The surface this antibody Fv covers is an acidic loop, the tyrosine-bearing helical stretch that follows it, and a neighboring patch of strands. It belongs to a lipocalin-like domain-containing protein from Phaeodactylibacter.

Target sequence: MTIGFDCKATAANISLLLLFVFASACEDSNSAASSMSGTDTVSEFLLHSNGLAITLLTDDAEDETYYFDSYTFNFSDSGTVSAANADRTVEGTYAVFRDDGRVELRMSFPNTANFAELNDDWYFISIDQGIIKFDDEGDRLWLERL

Starting Fv: VH: EVQLVESGGGLVQPGGSLRLSCAASGFTISKYRISWVRQAPGKGLEWVSVIDKDGDTNYADSVKGRFTISRHNSKNTLYLQMNSLRAEDTAVYYCARTFSSNGVWGQGTTVTVSS VL: DIVMTQSPSFLSASVGDRVTITCRASQGIKRRLAWYQQKPGKAPKLLIYAAVELQSGVPSRFSGSGSGTEFTLTISSLQPEDFATYYCQQLRPSSPYTFGQGTKLEIK

Predicted complex (target, then binder):
């Protein structure tokens, strides 16, 4: 236990298409914090088995989070995302990619129940304790692991 | 510059009526939820009413049935019609974009309800 | 209705002190909470949105934390311009959108 492997960087246990991560408590902490690990980090975060909730969404500073208050979002490794509550499920697609040196989340939902508000390219900003944060020209999108 | 400016406050007798205005500039008022919030002298903030983007309205129980929030989109202006005024309605009244990550408040207009 | 209980109601502190103000919601509100500062004769000013997001132009000595029912505003090193009254407000989707009772912060 107290071997020289105190850091446990088990990042992409499910990164099906691109296994980029060199896991285990590496001594030399050769973390894959490169540009490529940025897209893998975002994708792995989104693939959370318990789903995610939107905890902040703004459009030109207006808080629109309440449109999605009851929904749980589930991202799949096949590029689909579903949003479900007690009454309905809305299916969409997503992609995580790099453009102009930035990692982006693109979502595409049908235009129903305000889901068009999510249809954008969202720039990855950070992950903070179960929250992944995105920005698009000052508009906020926060997804929080459940 | 994003601004909200209230007007229409004044002295009114109990049972009287008053209409407050809130002029918005630098943004389209109908794209935001806008609240009226009041503050009685020496007291805390009290949410009064909201109008949402679809024109739906909600009110605090203390003013329900007496106050009406509305907006005129072409004038970019919010209104609060206050009827059956009571002494406890005496306050500074603010309009505010409180559901906004860059929150905007007006400077307030004073309503005094006194015999 | 969601009752917001803010404490303390009154706080006396010195320049340079670390100050903590708490806000408790009677029901879970996730992160739907804002903190405001109000100086005498002035309109409230938004400090923190969504419980934790510091507003542009607000000094970094201000921070917010909490989720669910318990929320904290912290001023890490009090400055002369920070003496004011502070309010929390819950912003759940359903009205009413209630405020805490306020915390008046005075110079010791």
């Amino acid at each position: 236990m107290t071997i020289g492997f105190d850091c446990k960087a088990t990042a992409a246990n499910i990164s099906l298409l691109l296994l980029f991560v060199f896991a285990s408590a590496c001594e030399d902490s050769n973390s894959a914090a490169s540009s490529m690990s940025g897209t893998d980090t975002v994708s792995e975060f989104l693939l959370h088995s318990n789903g995610l909730a939107i905890t902040l969404l703004t459009d030109d500073a207006e808080d629109e989070t309440y449109y999605f208050d009851s929904y749980t979002f589930n991202f799949s490794d096949s590029g689909t995302v579903s949003a479900a509550n007690a009454d309905r499920t809305v299916e969409g697609t997503y992609a995580v990619f790099r453009d102009d040196g930035r990692v982006e989340l693109r979502m595409s939902f049908p235009n129903t129940a305000n889901f068009a508000e999510l249809n954008d390219d969202w720039y990855f900003i950070s992950i903070d304790q179960g929250i992944i944060k995105f920005d698009d020209e000052g508009d906020r999108l926060w997804l929080e692991r459940l | 510059e994003v601004q909200l400016v209230e007007s229409g406050g004044g002295l009114v007798q109990p049972g009287g009526s008053l209409r407050l205005s809130c002029a918005a500039s630098g943004f389209t008022i109908s794209k935001y939820r806008i609240s009226w919030v009041r503050q009685a002298p020496g007291k805390g903030l009290e949410w009064v009413s909201v109008i949402d983007k679809d024109g739906d309205t909600n009110y605090a129980d203390s003013v329900k049935g007496r106050f009406t929030i509305s907006r005129h989109n072409s004038k970019n202006t919010l209104y609060l019609q206050m009827n059956s005024l009571r002494a406890e309605d005496t306050a500074v009244y603010y309009c505010a974009r409180t559901f906004s990550s860059n929150g905007v408040w007006g400077q307030g207009t004073t309503v005094t309800v006194s015999s | 209705d969601i009752v917001m209980t803010q404490s303390p109601s009154f706080l006396s502190a010195s320049v340079g002190d670390r100050v903590t103000i708490t806000c408790r919601a009677s029901q879970g509100i996730k992160r739907r909470l804002a903190w405001y500062q109000q100086k005498p004769g002035k309109a409230p000013k938004l400090l923190i949105y969504a419980a934790v997001e510091l507003q542009s132009g607000v000094p970094s000595r201000f921070s917010g934390s909490g989720s669910g029912t318990e929320f904290t505003l912290t001023i890490s090193s009090l400055q002369p311009e920070d003496f004011a009254t502070y309010y929390c407000q819950q912003l759940r989707p359903s009205s009413p959108y209630t405020f805490g009772q306020g915390t008046k912060l005075e110079i010791k």

All structures and binding changes here are computed by a model, with nothing measured experimentally. Binder residues are marked HC for the heavy chain or LC for the light chain, and unmarked residues are the target's. Numbering is sequential along each chain. Each mutant is made from and compared with the baseline, the best design so far.

What happens when LC Arg32, in CDR-L1, changes to Tyr? The substitution is predicted to strengthen binding and enters the baseline. The arginine forms a salt bridge with Asp69, whereas the tyrosine hydrogen-bonds to Asp69 and rests against both it and Thr65. Keeping a polar link while adding ring packing seems to be worth more here than the charge pair.

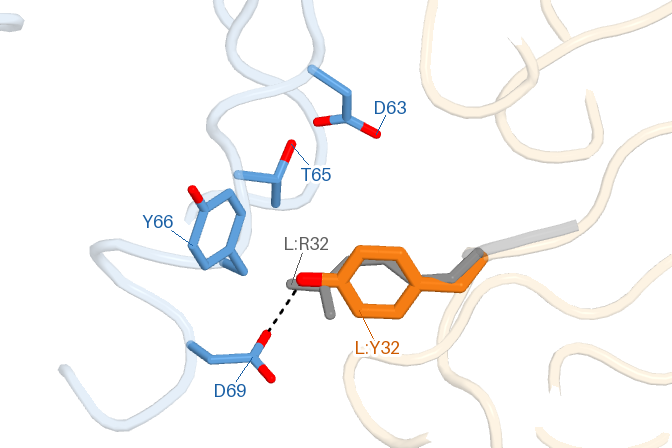
LC Arg32 to Tyr near Thr65, Tyr66 and Asp69, with the old side chain gray, the new one orange and target residues blue. Only one of the repeated predictions is pictured each time, with dashes for its possible hydrogen bonds; the text counts only contacts that most of the models share.

How does CDR-H3 take HC Ser101 to Tyr together with HC Asn102 to Tyr? The calculation strongly disfavors the pair, so the baseline stands. The serine makes a backbone-to-backbone hydrogen bond with Ala61, which the asparagine only grazes. The mutant cannot be placed reliably on the target. Two rings may crowd this close approach, though neither can be blamed individually.

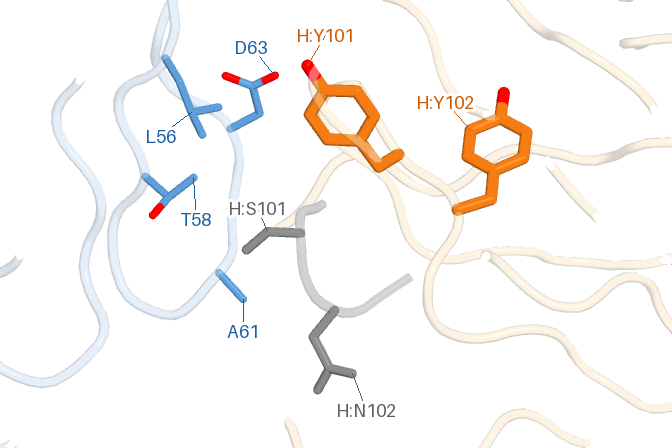
HC Ser101 to Tyr and HC Asn102 to Tyr, overlaid on the baseline pose near Ala61 and Asp63.

What about the preceding position, with HC Ser100 to Tyr alone? This is predicted to weaken binding greatly and is dropped. The serine hydrogen-bonds to the backbone of Ala61, while the mutant has no trustworthy pose. A side chain so near the target's main chain may have little room to grow.

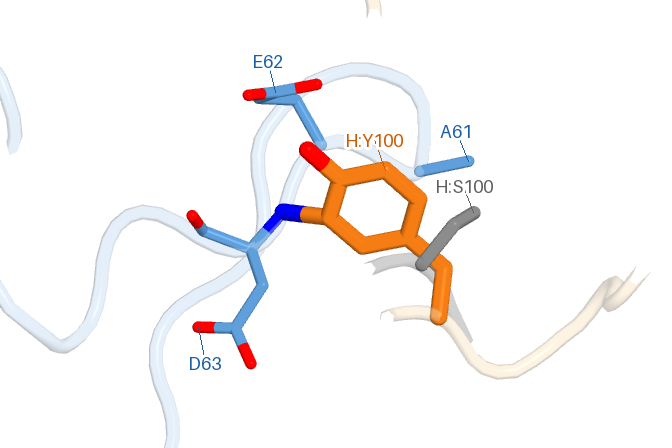
HC Ser100 to Tyr beside Ala61, Glu62 and Asp63.

In CDR-L3, what does LC Pro93 to Leu do? It is heavily disfavored by the calculation, and proline stays. The proline lies against Tyr66, but where leucine would sit is uncertain. Both are nonpolar, yet only proline restrains the backbone, so the shape of the loop may be what suffers.

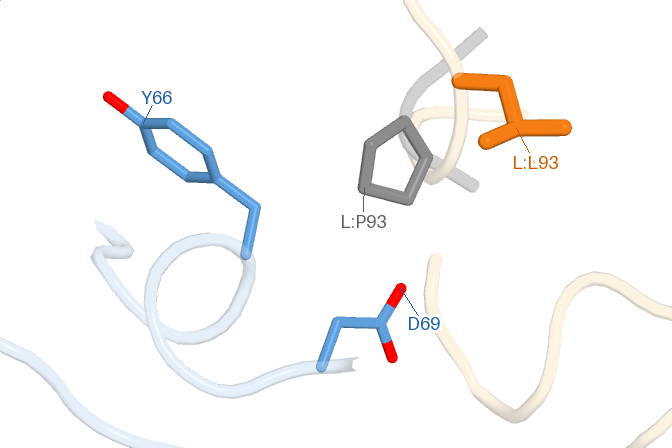
LC Pro93 to Leu with Tyr66 and Asp69.

How does HC Ser100 to His fare in CDR-H3? It is predicted to weaken binding sharply, leaving the baseline unchanged. The model finds no dependable arrangement to replace the serine's hydrogen bond to Ala61. Histidine and tyrosine can both form hydrogen bonds, which suggests that their size or shape is the difficulty.

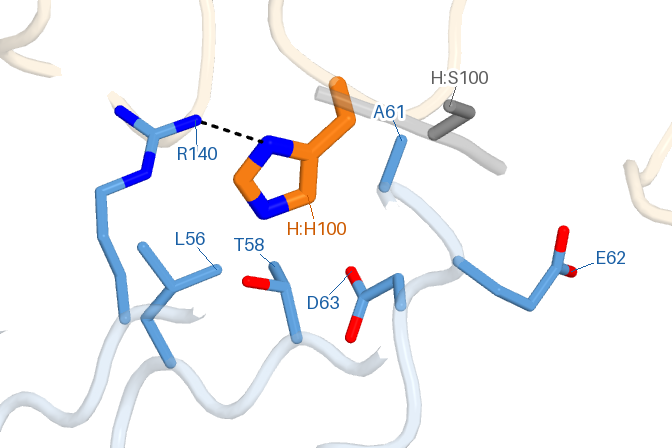
HC Ser100 to His among target residues including Ala61, Glu62 and Asp63.

What comes of combining HC Asn102 to Asp in CDR-H3 with LC Arg92 to Asn in CDR-L3? The calculation favors this mutant, and both substitutions are carried forward. The aspartate settles against Ala61, which the asparagine merely brushed. Nearby, HC Ser100 trades its hydrogen bond to the Ala61 backbone for one to Glu62 and now packs against Ala61. LC position 92 has no persistent target contact before or after. A better seating of CDR-H3 is plausible, but either substitution could be responsible.

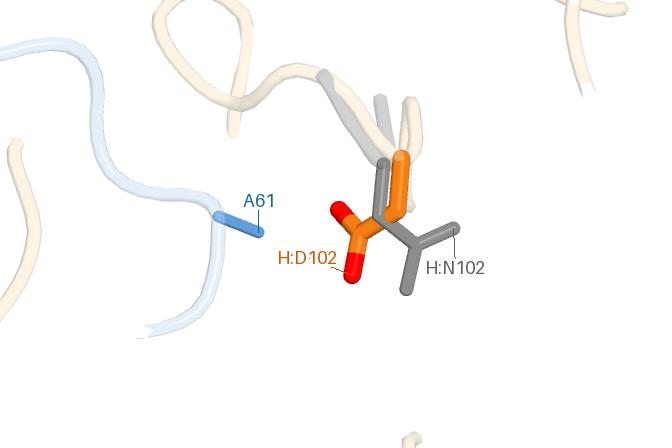
HC Asn102 to Asp next to Ala61.

Does HC Tyr32 to Arg suit CDR-H1? It is predicted to weaken binding and is not kept. The tyrosine hydrogen-bonds to the Asp60 backbone and lies against Asp60 and Glu62. Arginine retains that bond and the Glu62 packing and adds salt bridges to both acids, but HC Ser100 loses its bond to Glu62. Charged groups must shed water to pair, so the new bridges may not repay what is lost.

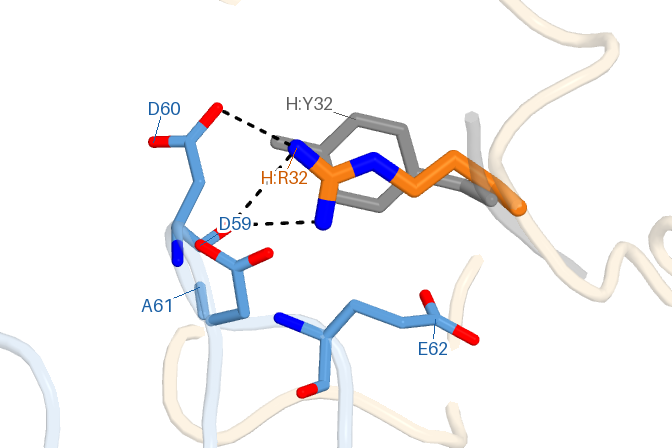
HC Tyr32 to Arg with Asp59, Asp60, Ala61 and Glu62.

What follows from LC Lys30 to Gly in CDR-L1? The calculation disfavors it by a wide margin, so lysine remains. The lysine holds Asp69 through a salt bridge and a hydrogen bond to its backbone, and the mutant has no reliable placement. Glycine removes the charged side chain and loosens the loop, either of which could matter.

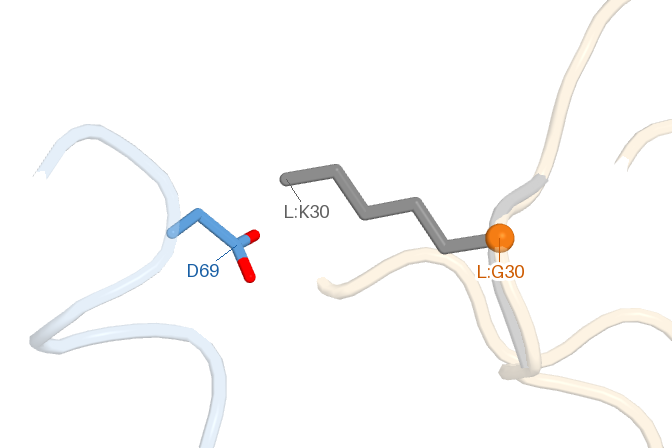
LC Lys30 to Gly, overlaid on the baseline pose beside Asp69.

How do HC Lys31 to Arg and HC Tyr32 to Asp behave together in CDR-H1? They are predicted to weaken binding severely, and both are discarded. In the baseline the lysine only skims Glu62, while the tyrosine leans on Asp60 and Glu62. The mutant's pose is uncertain. Replacing a ring with a negative charge beside these acids is a likely cause, although the arginine's share is unknown.

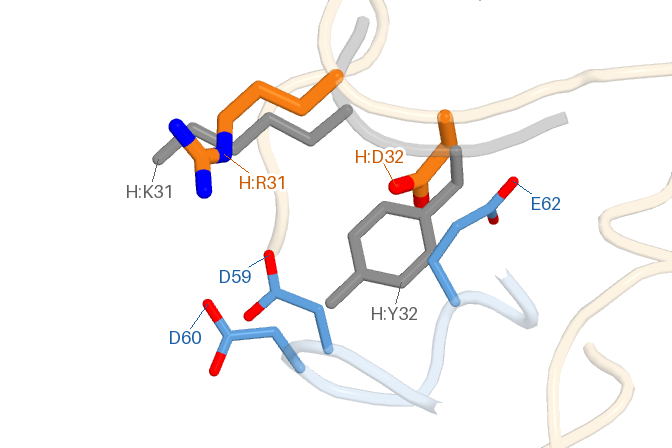
HC Lys31 to Arg and HC Tyr32 to Asp near Asp59, Asp60 and Glu62.

In CDR-H2, what is the effect of HC Lys53 to Tyr? This mutant is strongly disfavored by the calculation and set aside. Lysine makes a salt bridge with Glu64 and a hydrogen bond with Tyr67. Tyrosine instead hydrogen-bonds to Glu62 and packs against Glu62 and Tyr66. Meanwhile LC Tyr32 loses a hydrogen bond to the Tyr66 backbone, and the framework residue LC Tyr49 loses its hold on Asp63. The ring appears to gain its contacts at the expense of the wider fit.

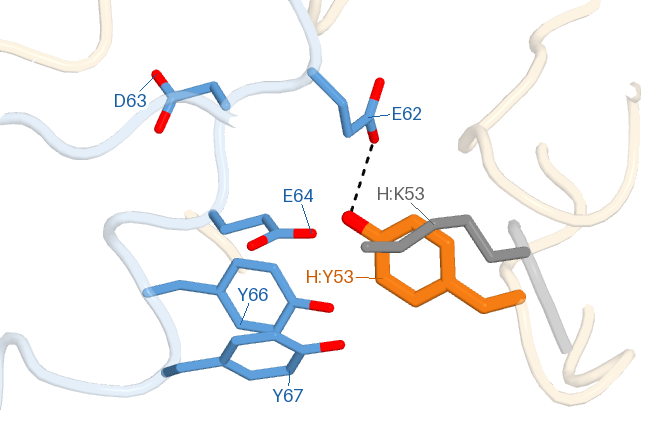
HC Lys53 to Tyr with Glu62, Glu64, Tyr66 and Tyr67.

What does the model make of HC Arg33 to Tyr in CDR-H1? It predicts much weaker binding, and the baseline holds. The arginine forms a salt bridge with Glu62, hydrogen-bonds to it through its own backbone, bonds to the Asp63 backbone and rests on Tyr66. Tyrosine cannot supply the charge, and no convincing pose emerges.

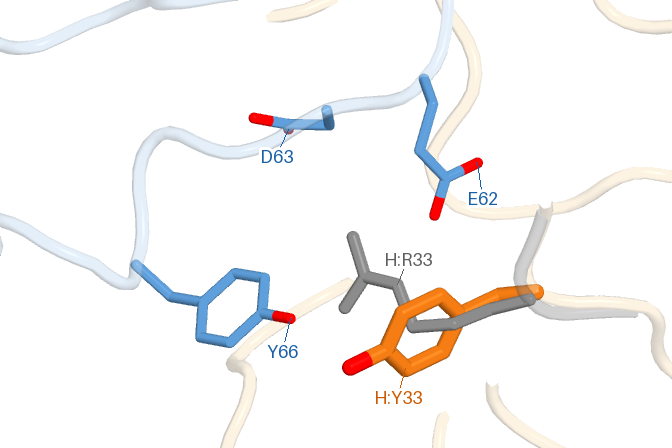
HC Arg33 to Tyr, overlaid on the baseline pose near Glu62, Asp63 and Tyr66.

And HC Arg33 to Phe? The calculation strongly disfavors this too, so arginine is retained. Again the Fv cannot be positioned with confidence. A ring fares poorly with or without a hydroxyl, which points to arginine's charge and hydrogen bonding around Glu62 and Asp63 as the missing features.

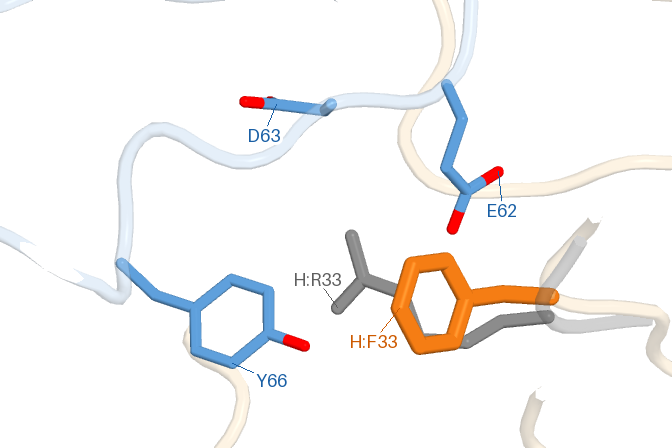
HC Arg33 to Phe, overlaid on the baseline pose near Glu62, Asp63 and Tyr66.

What if HC Ser101 to Ile in CDR-H3 accompanies LC Glu53 to Gln in CDR-L2? The combination is predicted to weaken binding, and neither is adopted. Isoleucine preserves the backbone hydrogen bond with Ala61 and adds packing against Thr58, Ala61 and Arg140. Glutamine still lies against Trp142 but lacks the glutamate's salt bridge to Arg140. LC Tyr32 also loses its Thr65 packing and its bond to the Tyr66 backbone, and LC Tyr49 loses its bond to Asp63. These losses may outweigh the new packing, but the two substitutions' effects cannot be separated.

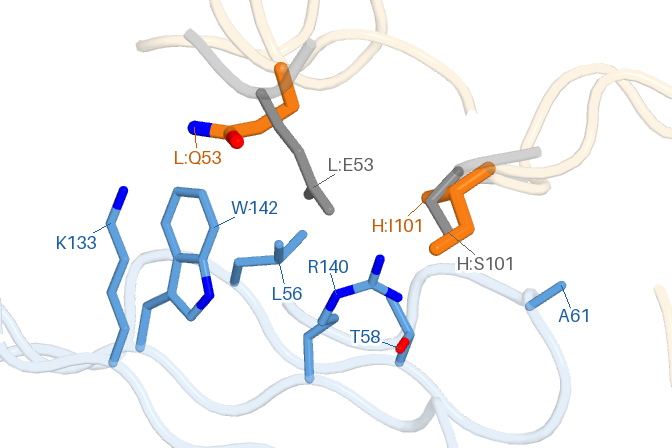
HC Ser101 to Ile and LC Glu53 to Gln with Thr58, Ala61, Arg140 and Trp142.

How does CDR-L2 respond to LC Val52 to Thr? The substitution is favored by the calculation and joins the baseline. Valine packs against Trp142, while the similarly sized but more polar threonine hardly reaches it. LC Arg31 now rests on Trp142, LC Tyr32 rests on Tyr66, and HC Ser101 gains a hydrogen bond to the Ala61 backbone. In exchange, LC Arg31 loses its salt bridge with Glu144, LC Lys30 its bond to the Asp69 backbone, and LC Tyr49 its packing against Leu56. This mixed trade does not clearly explain the gain.

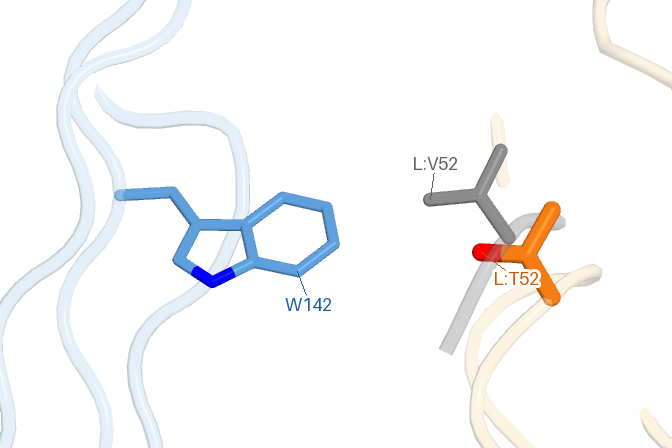
LC Val52 to Thr beside Trp142.

What happens when HC Lys53 to Tyr in CDR-H2 is paired with HC Ser100 to Val in CDR-H3? Binding is predicted to weaken greatly, and the baseline is kept. The substitutions remove the lysine's links to Glu64 and Tyr67 and the serine hydroxyl that bonds to Glu62, and the resulting pose is unreliable. Since the tyrosine is already strongly disfavored alone, this says little about valine.

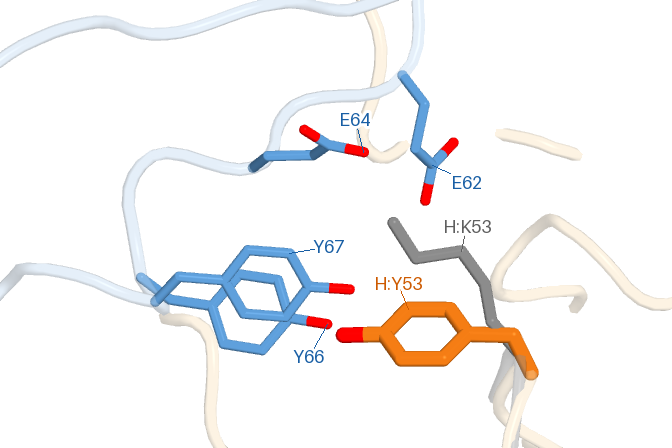
HC Lys53 to Tyr, overlaid on the baseline pose near Glu62, Glu64, Tyr66 and Tyr67.

The best design overall carries LC Arg32 to Tyr, LC Val52 to Thr, LC Arg92 to Asn and HC Asn102 to Asp. The calculation favors it greatly over the starting Fv and models its interface with confidence.

Final Fv: VH: EVQLVESGGGLVQPGGSLRLSCAASGFTISKYRISWVRQAPGKGLEWVSVIDKDGDTNYADSVKGRFTISRHNSKNTLYLQMNSLRAEDTAVYYCARTFSSDGVWGQGTTVTVSS VL: DIVMTQSPSFLSASVGDRVTITCRASQGIKRYLAWYQQKPGKAPKLLIYAATELQSGVPSRFSGSGSGTEFTLTISSLQPEDFATYYCQQLNPSSPYTFGQGTKLEIK

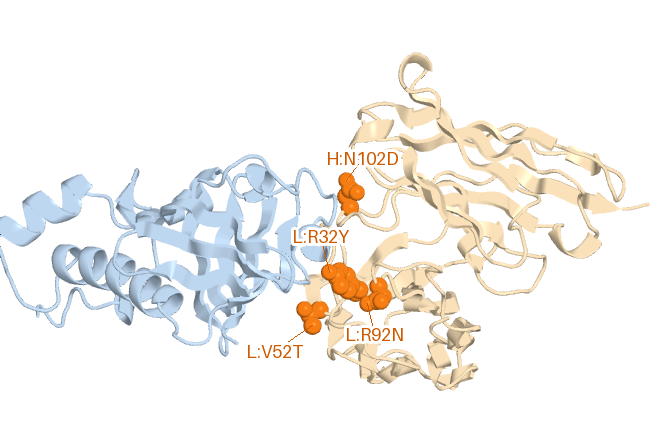
The whole final complex, with the target pale blue, the binder pale orange and side chains that differ from the start as orange spheres.

What, then, does this target want from a binder? The predictions favor positive side chains at particular sites: HC Arg33 for Glu62, HC Lys53 for Glu64 and LC Lys30 for Asp69. Yet an acidic surface does not call for positive charge everywhere, since tyrosine is preferred to arginine at position 32 of both chains, where it combines packing with hydrogen bonding.

Against Ala61 and Glu62, the favored CDR-H3 is small and polar, with HC Ser100, HC Ser101 and HC Asp102, the last supported only alongside LC Asn92. Rigid LC Pro93 suits Tyr66. At the strands, the predictions favor the small, polar LC Thr52 near Trp142 and, less certainly, the acidic LC Glu53 opposite Arg140. They argue against rings at HC positions 33, 53 and 100, glycine at LC position 30 and leucine at LC position 93. On the evidence of double mutants alone, they also discourage paired tyrosines at HC positions 101 and 102 and an acid at HC position 32.